The target was bacterial L-erythro-3,5-diaminohexanoate dehydrogenase.

Target sequence: MAIGHRYGLHRVLEPPGALPQPAWRLDNDPTKRFASELVLDVERLNVDAASFRQILGEVGADEAAVAARIAAIVAERGKLHNPVTGSGGMLIGRVREIGPAHPATGQLAPGDRVATLVSLTLTPLHLRRIRRVHLASGQVEAEGTAILFASGVWARLPDDVPERVALAVLDVCGAPALTARLVQPGDTVLVLGAGGKSACQLT

Starting minibinder: HDDDEIYRIYVIVISPDDDGVIDVQVIPTQVIEDEDGDLTIVARTRRFRYDLRDDDEDAERLARRIDRFIDRAIDEFERELQ

All structures and effects on binding described here were computed predictions, and none was measured.

Y7->E/R8->K/E33->F was likely a setback relative to the starting design. On the binder's first strand, Y7 had rested against target P162 and V165, while R8 only grazed the target. On the second strand, E33 had formed a salt bridge with target R164. The mutant could not be placed reliably, plausibly because it gave up both an aromatic contact and a charge pair.

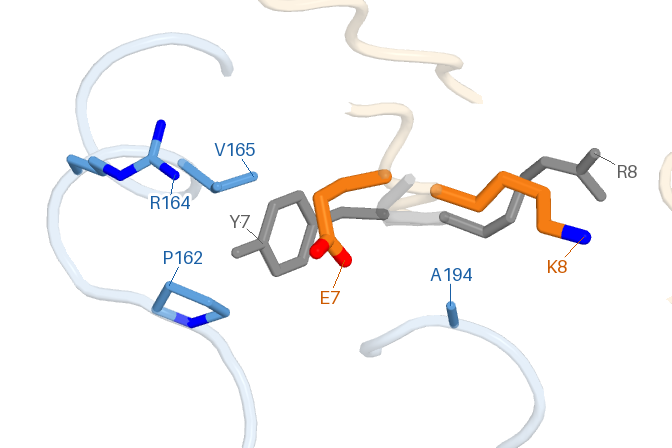
Y7->E and R8->K are shown near target P162, R164, V165 and A194, with old side chains gray, new ones orange and target residues blue. These views use one predicted model apiece and draw its polar contacts as dashes; some don't hold up in repeat predictions, and the text doesn't count them.

Where R8->Q/Y10->N/I14->T/A63->K was introduced, predicted affinity fell sharply, and no dependable binding position emerged. First-strand Y10 and I14 had made backbone hydrogen bonds to target L192 and T188, with their side chains against target L192 and L202, respectively. R8 and the helix residue A63 had been marginal contacts. Smaller polar residues can still pair through the backbone, so lost hydrophobic packing may have been the problem.

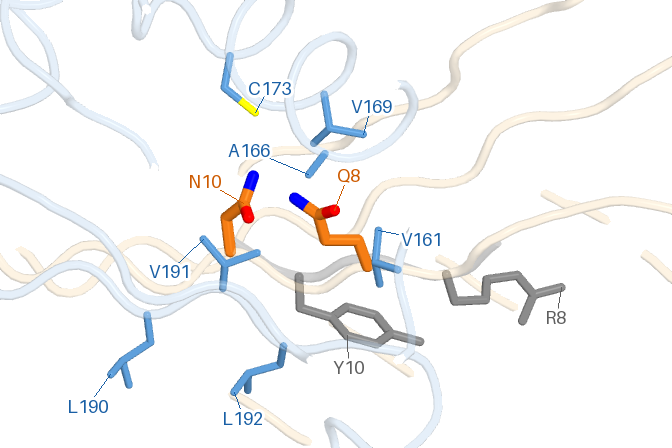
Y10->N and R8->Q are overlaid on the earlier pose, with target residues including L190, V191 and L192.

P16->E/Q30->R/D67->R/D75->R made predicted binding weaker and left the complex uncertain. The strand residues P16 and Q30 had made little or no contact. In the binder's helix, D67 had touched target L202, and D75 had formed a salt bridge with target K197. Arginine at 75 could have turned that attraction into repulsion, although this mutation was not tested alone.

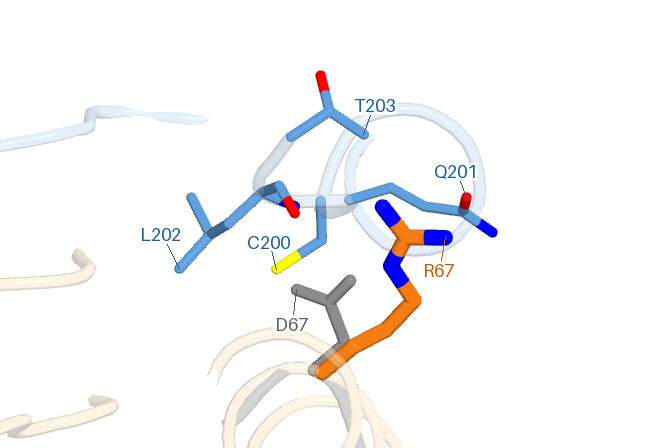
D67->R is overlaid on the earlier pose beside target C200, Q201, L202 and T203.

V11->A/S15->T/A63->R seemed to hurt modelled binding. On the first strand, V11 had sat against target L170 and C173, and S15 had hydrogen-bonded to target D187. Alanine would cover less of the hydrophobic patch, threonine might disturb the hydrogen bond, and arginine at 63 would add bulk near target L202. With no trustworthy structure for the mutant, these remained guesses.

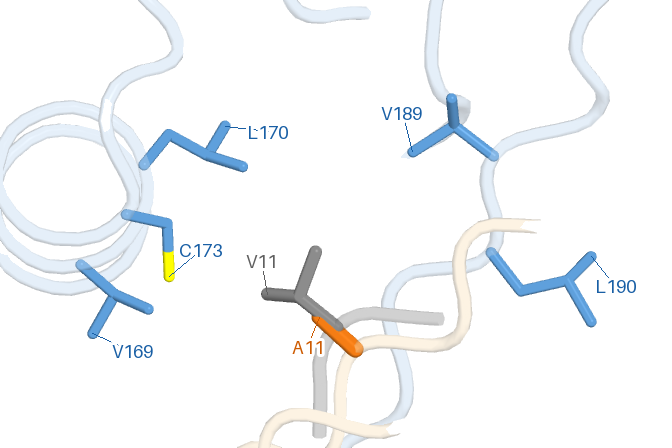
V11->A is overlaid on the earlier pose among target V169, L170, C173, V189 and L190.

The Y7->R/I14->S/T29->I/E78->D mutant looked, in the prediction, like a far worse binder than the starting design, and it had no clear placement. Binder Y7, I14 and second-strand T29 had all met nonpolar target residues: P162 and V165, L202, and V169, respectively. E78 in the helix had made no lasting contact. Putting charged or small polar side chains at 7 and 14 probably suited those surfaces poorly.

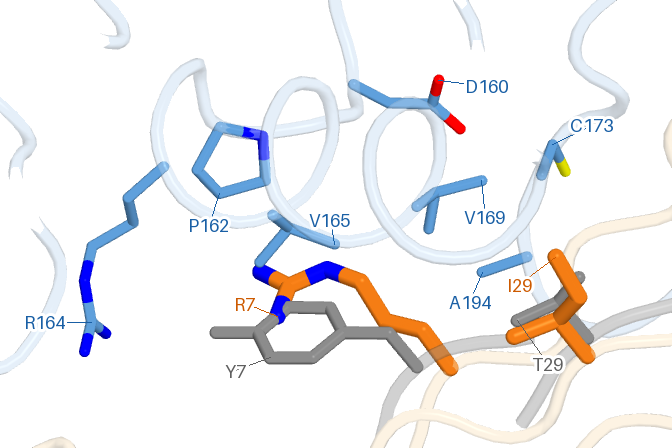
Y7->R and T29->I appear with target residues including P162, R164, V165 and V169.

In the R8->P/V13->I/T29->N/D67->R mutant, predicted recognition of the target improved. On the first strand, P8 settled against target A194, which arginine had only brushed. The larger I13 reached target L182 and V183 in place of V189, while still touching D187. Binder N29 kept the contact with target V169, R67 only skimmed target C200 to L202, and binder D71 and D75 gained packing against target K197. A closer nonpolar fit at 8 and 13 was a plausible cause, though no mutation was isolated. All four were carried forward.

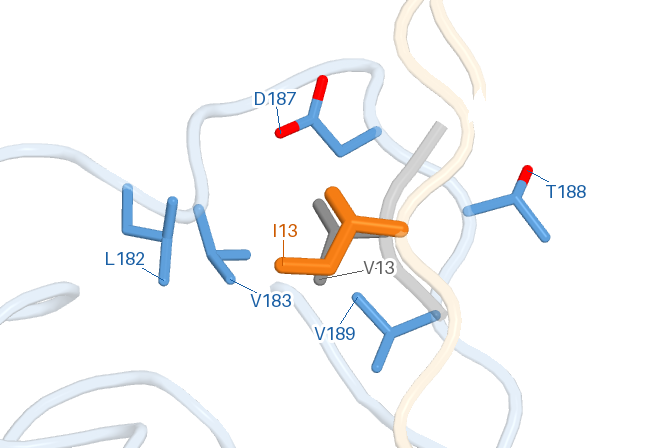
V13->I is shown beside target L182, V183, D187, T188 and V189.

P8->N was likely a step back from the best design so far. Binder P8 had lain against target A194, and with asparagine the complex was no longer well defined. Proline's nonpolar ring, its restraint of the backbone, or both may have helped here.

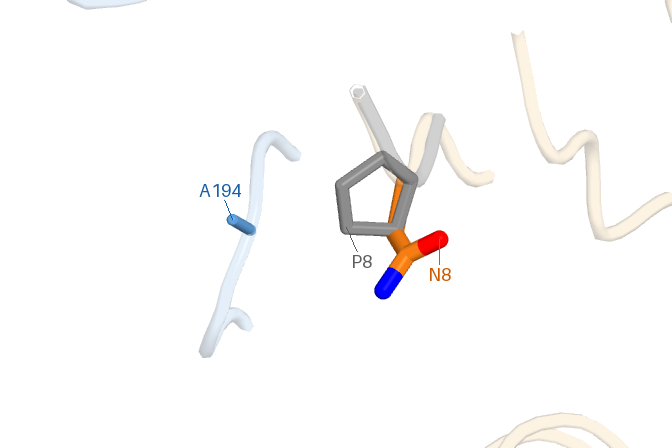
P8->N is shown next to target A194.

With Y10->L/R44->F/D75->Y, computed affinity dropped, and the binder shifted on the target. L10 kept the backbone hydrogen bond and packing with target L192, and loop position 44 stayed out of steady contact. Y75, however, lost both the salt bridge and the packing with target K197. Binder I74 gained target L192, but binder I12, I13 and A63 lost target L192, V183 and L202, respectively. The missing charge pair was one plausible cause.

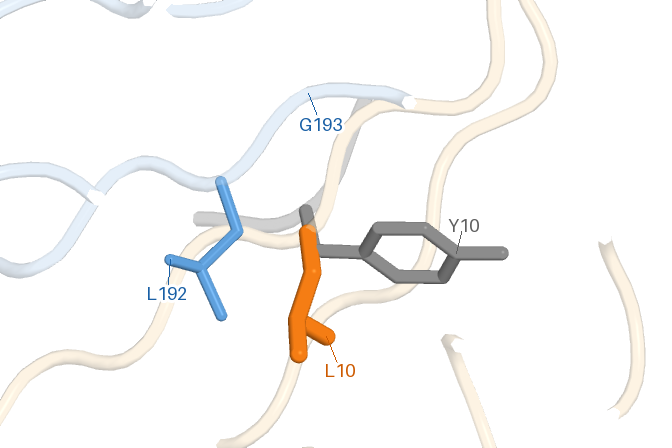
Y10->L is shown beside target L192 and G193.

I66->V weakened predicted binding. The shorter helix side chain still touched target L202. Elsewhere, binder R67 gained a hydrogen bond to the backbone of target C200, and binder I13 lost target V183. These contacts did not clearly explain the result.

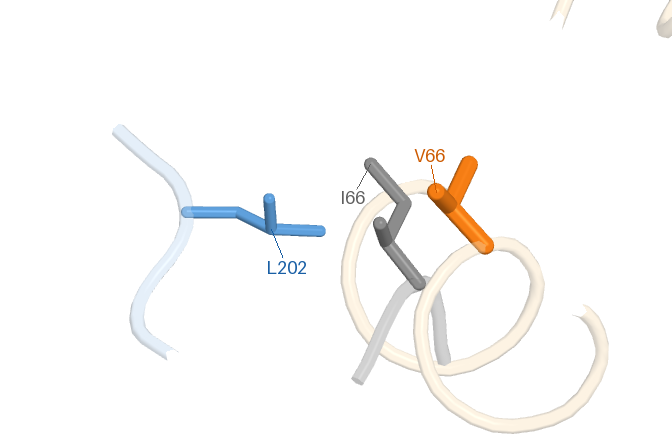
I66->V is shown next to target L202.

A43->R seemed to help binding in the model. On the binder's third strand, alanine had made no steady contact, whereas arginine reached V172 and C173 on a target helix. The new contacts were packing contacts, suggesting that the length of the side chain mattered more than its charge. R43 joined the best design so far.

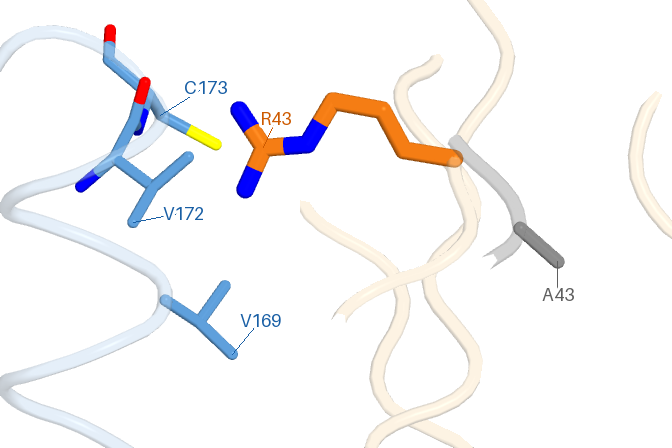
A43->R is shown with target V169, V172 and C173.

The I13->L/I27->M/R67->S/E78->D mutant was predicted to be a much poorer binder than the best design so far, and its position was unresolved. Binder I13 had contacted target V183, D187 and V189, and second-strand I27 had met target C173. By this stage, binder R67 hydrogen-bonded to the backbone of target S198, and E78 formed a salt bridge with target K197. Shortening both helix side chains may have put those partners out of reach, while replacing the isoleucines could have loosened the sheet's fit.

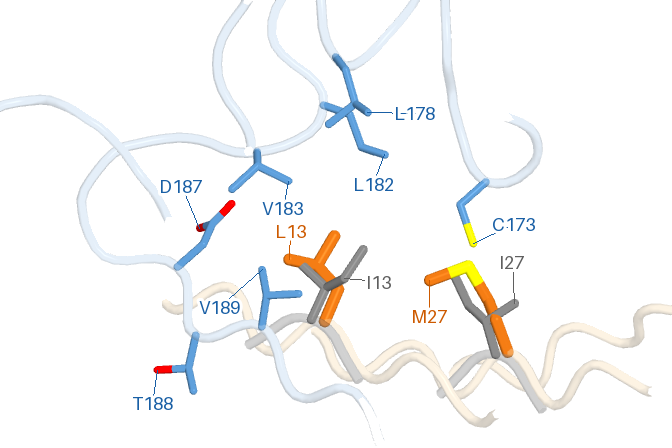
I13->L and I27->M appear with target residues including C173, L182, V183 and V189.

In the E60->R mutant, computed recognition of the target was far poorer, with no reliable complex. E60, in the binder's helix, had no steady target contact, so the interface offered no explanation. Reversing its charge may have affected the binder's own fold.

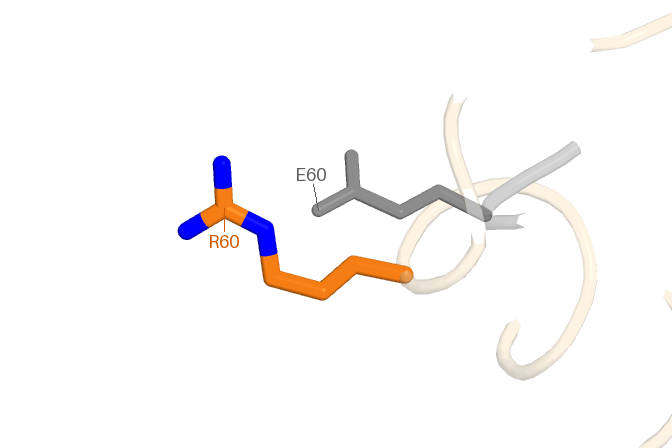
E60->R is shown with no target residue close enough to draw.

P8->I/Y10->I/I13->L/V31->I was likely a major setback. Binder P8, Y10 and I13 had lined the target's strand and its flanking loops, touching A194, L192 and V189 among others, and second-strand V31 had met target V165. All the replacements were hydrophobic, yet no convincing complex formed, suggesting that side-chain shape also mattered. I13->L had now appeared in two large losses, though never alone.

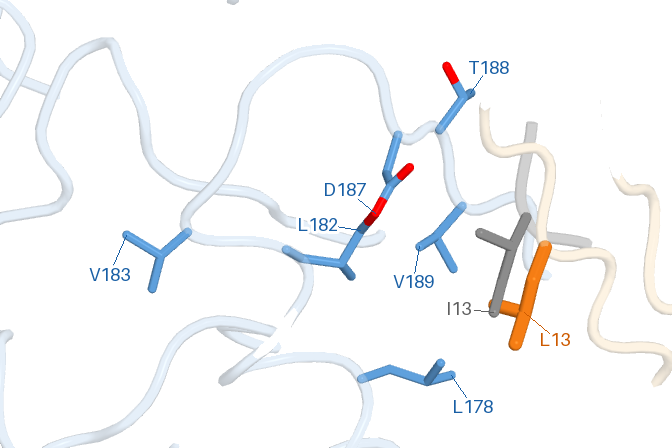
I13->L is shown among target L178, L182, V183, D187, T188 and V189.

Where Y7->I was made, expected affinity fell steeply, and the binder's placement became uncertain. Y7 had covered target P162 and V165 and, in the best design so far, also hydrogen-bonded to target R164. Isoleucine offers neither a broad ring nor a hydroxyl, so this single mutation pointed to a need for one or both.

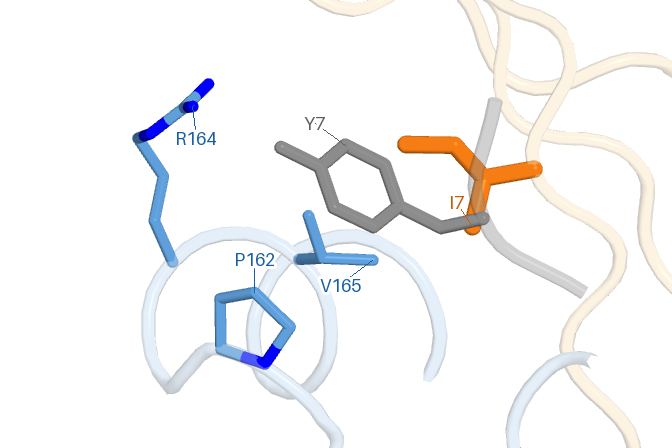
Y7->I is shown beside target P162, R164 and V165.

D18->E/A63->D/D71->W made predicted binding stronger. Loop position 18 and helix position 63 had no steady target contact before or after. Binder D71 had by then also lost steady contact, but W71 lay against target K197 and C200, and binder Y10 and I74 both gained target G196. The large indole ring probably helped by covering the lysine's aliphatic stem and the nearby cysteine, although the other mutations could have contributed. All three were kept.

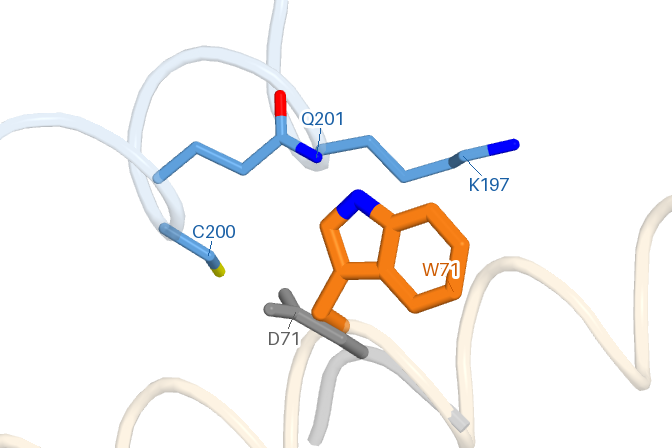
D71->W is shown with target K197, C200 and Q201.

I9->A/Q25->I/E33->H/R67->N seemed to hurt modelled binding badly and left no credible placement. First-strand I9 had nestled among target V161, V165 and V169, while second-strand Q25 only grazed target L182. Binder E33 had paired with target R164, and R67 had both touched target C200 and hydrogen-bonded to its backbone. The mutant probably weakened a hydrophobic anchor and two polar links at once.

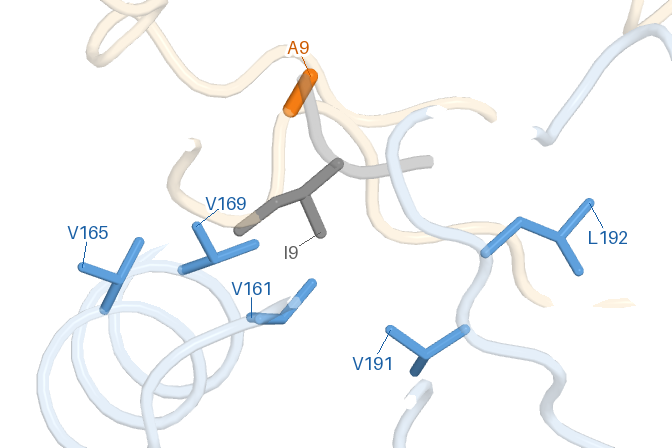
I9->A is overlaid on the earlier pose among target V161, V165, V169, V191 and L192.

The best design overall carried R8->P/V13->I/D18->E/T29->N/A43->R/A63->D/D67->R/D71->W. It was predicted to bind far better than the starting design, with a confidently modelled interface.

Final sequence: HDDDEIYPIYVIIISPDEDGVIDVQVIPNQVIEDEDGDLTIVRRTRRFRYDLRDDDEDAERLDRRIRRFIWRAIDEFERELQ

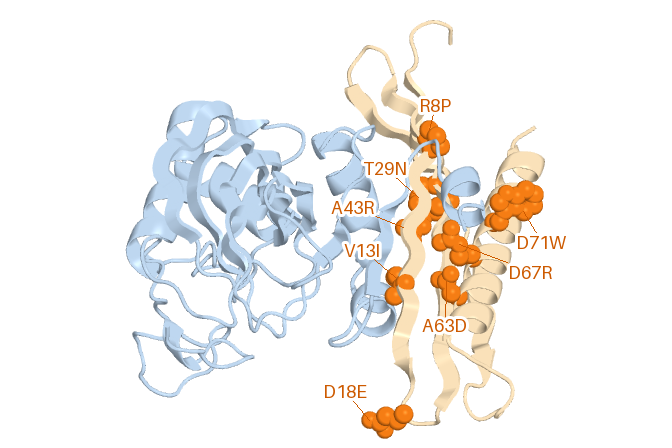
The whole final complex is shown with the target pale blue, the binder pale orange and side chains that differ from the start as orange spheres.

The predictions favored a binder whose first strand paired with the target's strand, through backbone hydrogen bonds from positions 10, 12 and 14 to target L192, L190 and T188. Along that binder strand, they favored tyrosine at 7, proline at 8, well-fitting hydrophobic side chains from 9 to 14, and serine at 15 for target D187. From the neighboring strands, V31, I41 and a long side chain at 43 covered the target helix spanning V165 to V172, while acidic E33 met target R164. On the binder's helix, the preferred arrangement kept isoleucine at 66 and set R67, I70, W71 and I74 against the target's G196, K197 and C200 patch, with acids at 75 and 78 pairing with target K197.

The clearest things to avoid were the single mutations Y7->I, P8->N, I66->V and E60->R, the last despite its lack of steady target contact. Less directly, the combined mutants argued against making the first strand's hydrophobic side chains smaller or polar, and against removing the acids that faced target R164 and K197.